User: The target is a GlxA family transcriptional regulator with an amidase domain, from Actinomycetes, possibly just one domain of it: MTEHLAEPLTLATLAAQASMSTRTLSRRFRAQTGTTPLRWLINQRLHRARELLETTDLSVDQIAAAAGFGSPVILRQHFARVLSTTPSRYRRTFARSTEDAAG

The starting design is a 94-residue minibinder: ELSPEDELAALEEIEEAGLVLLEFIEEADEEEIEEWIEEFIEYAMSFDELIKKIIKKYKEEFRKVFREAKNDPDAVEKFKKILEKARESLKKAQ

Predicted starting complex, target first:
């Protein structure tokens, strides 16, 4: 079954939900994570891509679009750079890991 | 090395990254802005060698737009114009 795609996040929507300025939210975000808005956005897109790889049968092309990457090649570049693996290898490794845990 | 089509897609990702930076810039202090500019440039130069050459050509224009953005209601349009120039330069080099 295809899971719902993650909704886009922006600093403004998060700040509004927390009833604070974007500056205050940005400072708390940085203090908690040690990261920047750009680095955080890239990691959130990779997190979304991993979730889709784990929970759906969507193709890498479809996952790239759903996670906000400009193409599947660019998704693979980010996967290699940040996670040191490929989307296909990740999906295969995850499937094996969940089977072992169930057994 | 990216294909010509994927190089064009990389410029779209670079544009989106800059727009995210501009979204936060009204609330950033001077040190944060400088850090974000350098991170943006490093990210933009990470795709392939041709993209890196193109981004290097426009590096100072990007810095100027981001540094002035808090006081410039046209910052988004100026940023997009730099990306248009970069896109034209990329197409000529392909």
């Amino acid at each position: 079954m295809t899971e719902h795609l993650a909704e886009p996040l922006t600093l403004a929507t998060l700040a509004a939900q927390a009833s604070m300025s974007t500056r205050t939210l940005s400072r708390r975000f940085r203090a908690q994570t040690g990261t920047t808005p750009l680095r955080w956005l890239i990691n959130q897109r990779l997190h979304r891509a991993r979730e889709l790889l784990e929970t759906t049968d969507l193709s890498v092309d479809q996952i790239a679009a759903a996670a906000g990457f400009g193409s599947p090649v660019i998704l693979r570049q980010h996967f290699a750079r940040v996670l040191s693996t490929t989307p296909s290898r990740y999906r295969r490794t995850f499937a094996r890991s969940t089977e072992d845990a169930a057994g | 090395e990216l294909s010509p089509e994927d190089e064009l897609a990389a410029l779209e990702e670079i544009e989106e990254a800059g727009l995210v930076l501009l979204e936060f810039i009204e609330e950033a202090d001077e040190e944060e802005i400088e850090e974000w500019i350098e991170e943006f440039i490093e990210y933009a130069m990470s795709f392939d060698e041709l993209i890196k050459k193109i981004i290097k050509k426009y590096k100072e224009e990007f810095r100027k737009v981001f540094r002035e953005a808090k006081n410039d209601p046209d910052a988004v349009e100026k940023f997009k114009k730099i990306l248009e120039k970069a896109r034209e330069s990329l197409k000529k080099a392909q």

Where do they meet?

Reply: The binder's first helix runs from target V73 and I74, past R45, to L11, P37 and R23. Its second helix and the following loop cover target T36, L38, I42, Q77 and H78. All structures and binding outcomes here are predictions, and none is measured.

User: What happens with E13Y and Y43H together?

Reply: Binder E13 lies against target F69, G70 and I74, hydrogen bonding to H78 and the G70 backbone, while binder Y43 touches target L38, I42 and H78. Predicted binding is about unchanged, so the start remains the working design. Y13 keeps the H78 bond and trades G70 and I74 for R45, while H43 loses I42. Gains and losses may cancel.

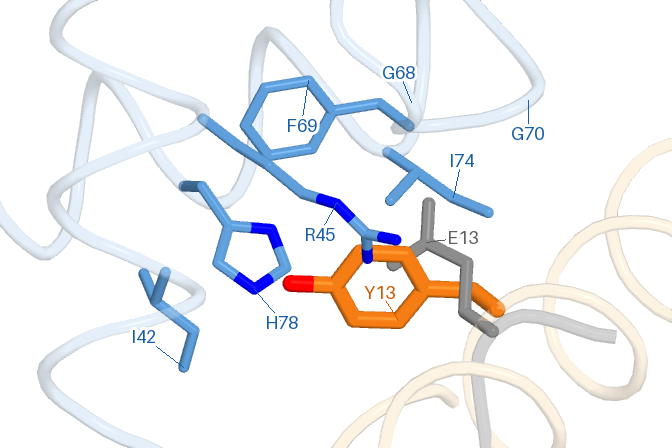
E13Y near target R45, F69 and H78, with the old side chain gray, the new one orange and target residues blue. Dashes in these pictures mark polar contacts in a single prediction; the text counts only contacts that most of the models share.

User: And F24Y with F40P?

Reply: Binder F24 rests against target L11 and P37, and binder F40 grazes target L38. The calculation strongly disfavors this variant. It cannot be placed reliably, so its contacts are unknown. Proline may break the second helix, or the added hydroxyl may suit a nonpolar patch poorly.

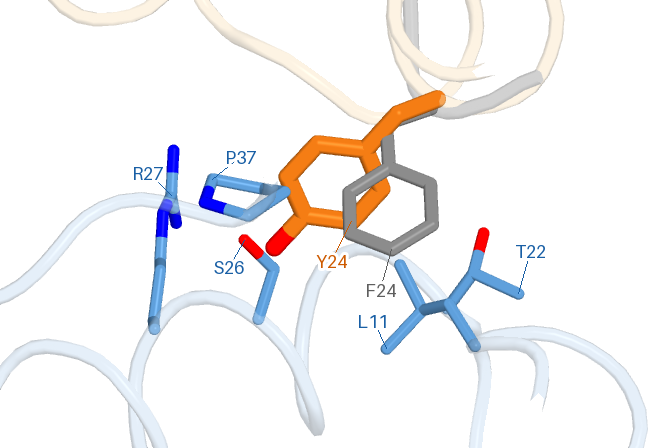
F24Y, overlaid on the earlier design's pose, near target L11, S26 and P37.

User: What about A10V and K70E?

Reply: Binder A10 skims target I74, and the binder's loop residue K70 has no lasting partner. The calculation is indifferent, and neither substitution is kept. V10 still only skims I74, and E70 stays free. Binder Y43 gains a hydrogen bond while D6 and E13 each lose one, suggesting rearrangement without net benefit.

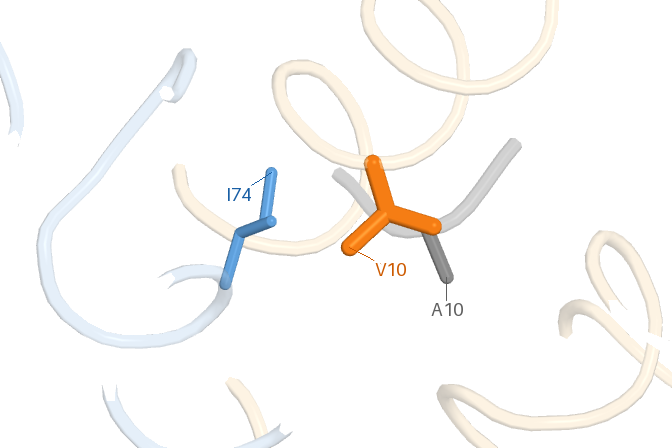
A10V beside target I74.

User: How does D6W fare?

Reply: Early in the first helix, D6 hydrogen bonds to target S71 and touches V73. The variant is predicted to bind worse. No dependable placement emerges, but a bulky indole probably cannot replace a short hydrogen bond acceptor here.

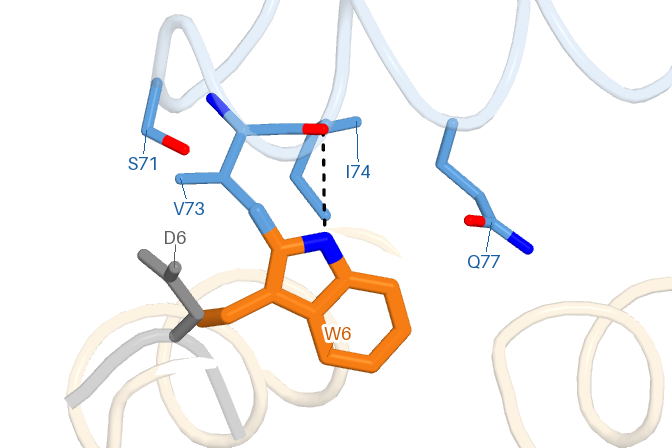
D6W near target S71, V73, I74 and Q77.

User: What do K52G and R87E do?

Reply: K52 and R87, in the binder's third and fourth helices, make no persistent target contact. The pair is favored by the calculation and enters the working design. Neither new residue engages the target, so the contacts do not explain the gain.

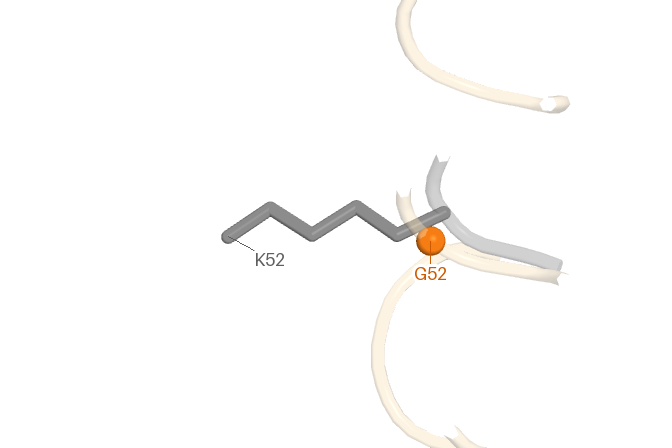
K52G, with no target residue near enough to draw.

User: How about Y43R?

Reply: From the second helix, Y43 spans target L38, I42 and H78. The calculation disfavors arginine here. R43 retains only L38 of those partners and comes near target R81, so lost ring packing and repulsion between positive charges are both plausible causes.

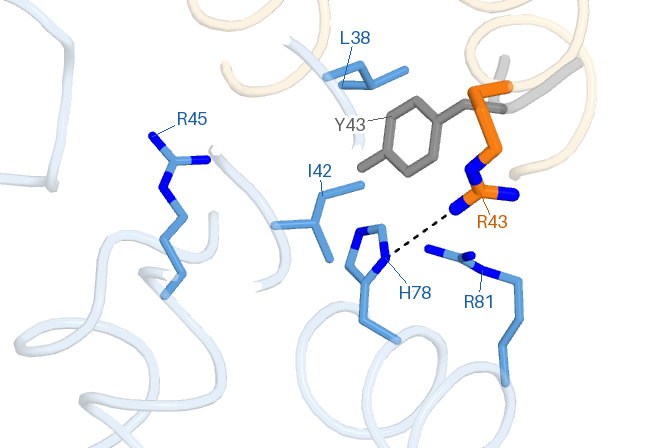
Y43R among target L38, I42, H78 and R81.

User: And V20F?

Reply: V20, in the first helix, touches target P37 and L41. This variant is predicted to bind far better and becomes the working design. F20 keeps both partners and reaches target L9, T10, L14 and W40. Binder L21 also meets target P37, and binder F24 gains a backbone hydrogen bond with target S26. The ring apparently fills a largely hydrophobic pocket that valine leaves partly empty.

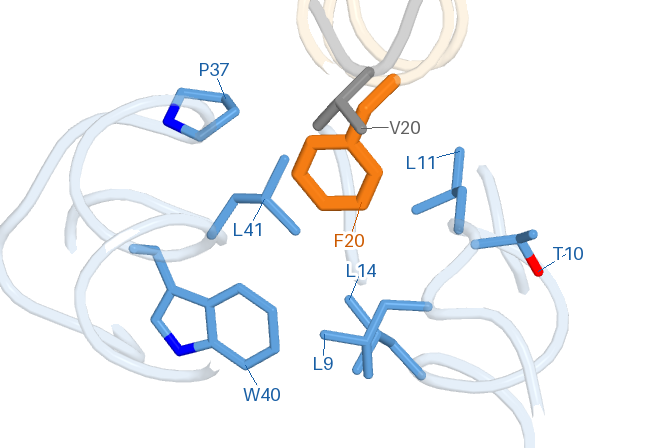
V20F among target L9, L14, P37, W40 and L41.

User: What comes of L2F with E13Q?

Reply: Binder L2, in the opening loop, brushes target V73 and Q77, and binder E13 now rests against target F69. The calculation favors the pair, and both carry forward. F2 covers target V73, I74 and Q77. Q13 touches target F69 and I74 and hydrogen bonds to R45 and the backbones of G68 and F69. Binder Y43 and S46 gain hydrogen bonds to target H78 and R81, respectively. The larger ring may help, as may an amide that both donates and accepts hydrogen bonds, but their shares cannot be separated.

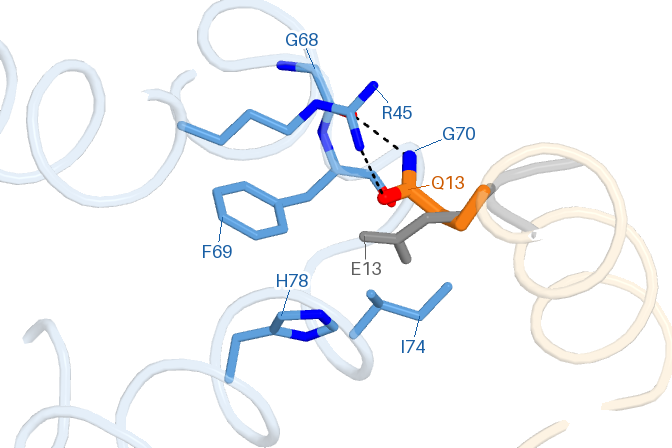
E13Q near target R45, G68, F69 and I74.

User: What about E39Q and F47D?

Reply: Binder E39 hydrogen bonds to target T36 and touches L38. The binder's loop residue F47 lies against target I74 and H78, with a backbone hydrogen bond to Q77. Predicted binding is far worse. Q39 keeps the T36 bond, but D47 retains only I74, and binder D6 loses its contacts. Placing a charge against nonpolar I74 may be costly, though E39Q could contribute.

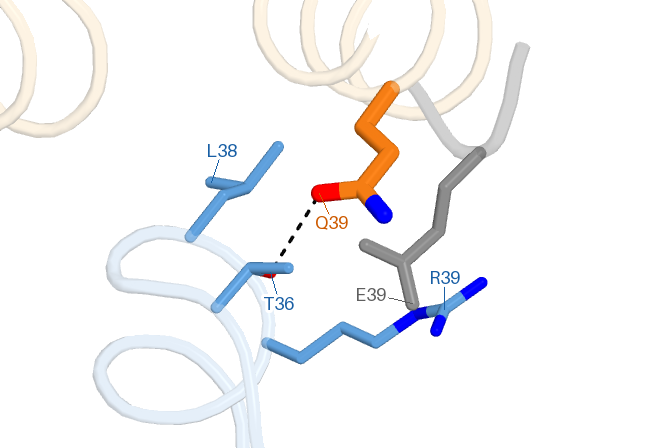
E39Q beside target T36, L38 and R39.

User: And F2Y with F47A?

Reply: Both binder rings touch target I74, with F2 also covering V73 and Q77, and F47 reaching H78. This pair is strongly disfavored. Y2 only grazes V73, A47 has no stable partner, and binder Q13 loses I74 too. The nonpolar cluster around I74 seems to come apart.

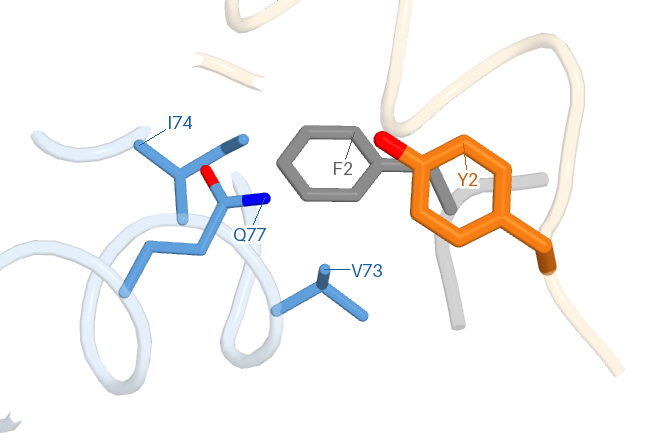
F2Y near target V73, I74 and Q77.

User: What does F47W do alone?

Reply: It replaces the ring lying against target I74 and H78, and the variant is predicted to bind worse. W47 keeps both contacts and the backbone bond to Q77. Binder S46 gains a backbone bond to target Q77, while binder E39 loses target L38. The contacts offer no clear explanation, though the larger ring may fit less comfortably.

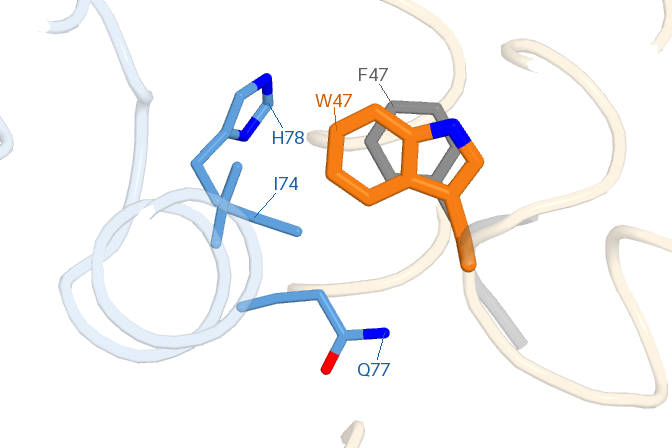
F47W beside target I74, Q77 and H78.

User: How do F2I and Y43F fare?

Reply: Binder F2 covers target V73, I74 and Q77, while binder Y43 touches target L38 and I42 and hydrogen bonds to H78. The calculation disfavors the combination. I2 hardly reaches V73, F43 keeps its packing without the hydrogen bond, and binder F47 loses H78. Either the missing ring or the missing hydroxyl could be responsible.

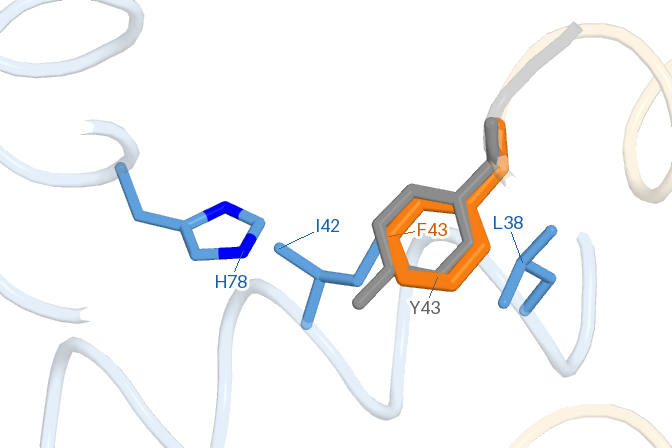
Y43F among target L38, I42 and H78.

User: What happens with Q13S and E39N?

Reply: Binder Q13 bonds to target R45, G68 and F69, and binder E39 to target T36. This variant is predicted to bind much worse. N39 preserves the T36 bond, but S13 merely brushes R45, and binder Y43 loses its bond to target H78. Serine is probably too short for glutamine's network, although its effect is not isolated.

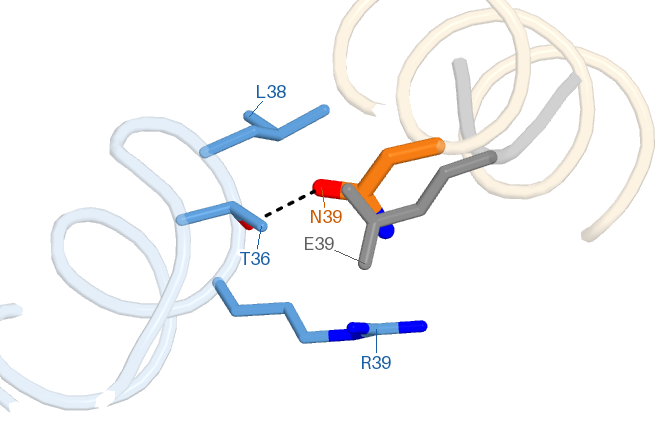
E39N beside target T36, L38 and R39.

User: And F2T with F47G?

Reply: The two binder phenylalanines together cover target V73, I74, Q77 and H78. Replacing them this way is disfavored. T2 makes no lasting contact, G47 only skims the surface, and binder D6 loses its bond to target S71. Lost nonpolar burial is a likely cause, and glycine may also loosen the loop.

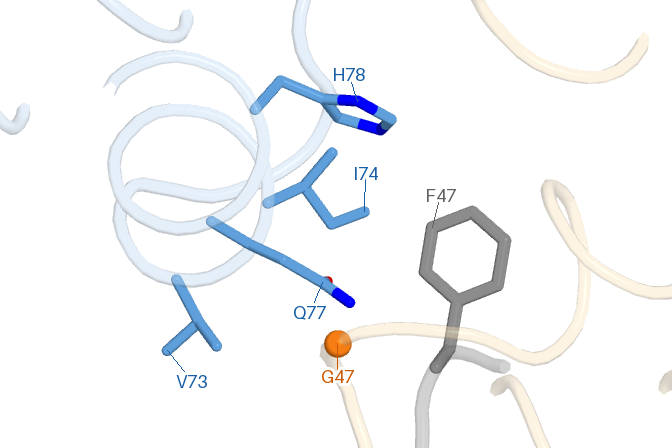
F47G near target V73, I74, Q77 and H78.

User: How about Q13F and F47L?

Reply: Binder Q13 supplies hydrogen bonds to target R45, G68 and F69, while binder F47 leans on target I74 and H78. The prediction is for worse binding. F13 touches those bonding partners without bonding to them, and L47 keeps only the backbone bond to target Q77. Both losses may matter.

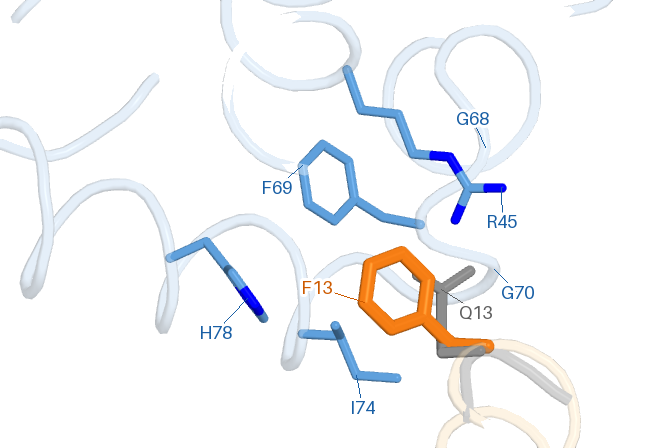
Q13F near target R45, G68 and F69.

User: What do F2W and E39P do?

Reply: Binder F2 sits against target V73, I74 and Q77, and binder E39 against target T36 and L38. The calculation finds little difference, so the working design stays. W2 preserves the ring's contacts, while P39 loses the T36 hydrogen bond and only grazes L38. That bond may be dispensable, unless tryptophan offsets its loss.

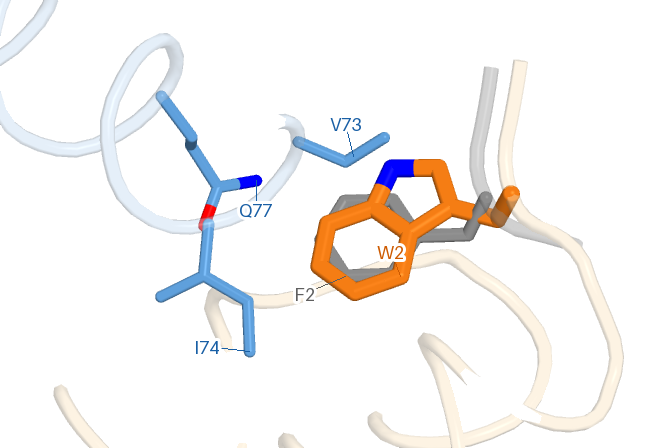
F2W beside target V73, I74 and Q77.

User: Which design comes out best overall?

Reply: The one carrying L2F, E13Q, V20F, K52G and R87E. It is predicted to bind far better than the start, with a confidently modelled interface: EFSPEDELAALEQIEEAGLFLLEFIEEADEEEIEEWIEEFIEYAMSFDELIGKIIKKYKEEFRKVFREAKNDPDAVEKFKKILEKAEESLKKAQ

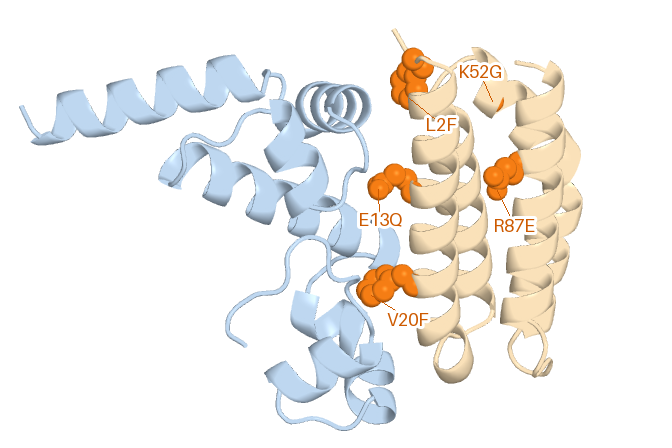
The whole complex, with the target pale blue, the binder pale orange and side chains that differ from the start as orange spheres.

User: What does this target want from a binder?

Reply: The clearest predicted preference is phenylalanine at binder position 20, in the pocket lined by target L14, P37, W40 and L41. Around target I74, the predictions favor phenylalanine at binder position 47 and phenylalanine or perhaps tryptophan at 2. They also favor glutamine at 13 for hydrogen bonding, tyrosine at 43 for packing and bonding to target H78, and aspartate over tryptophan at 6. Binder F24 and W36 add aromatic contacts, while E16 and E27 form salt bridges with target R45 and R23.

The calculation disfavors arginine at binder position 43, near target R81, and tryptophan at 47. On the less certain evidence of paired substitutions, it also argues against removing the rings at 2 and 47, shortening Q13, or combining F24Y with F40P.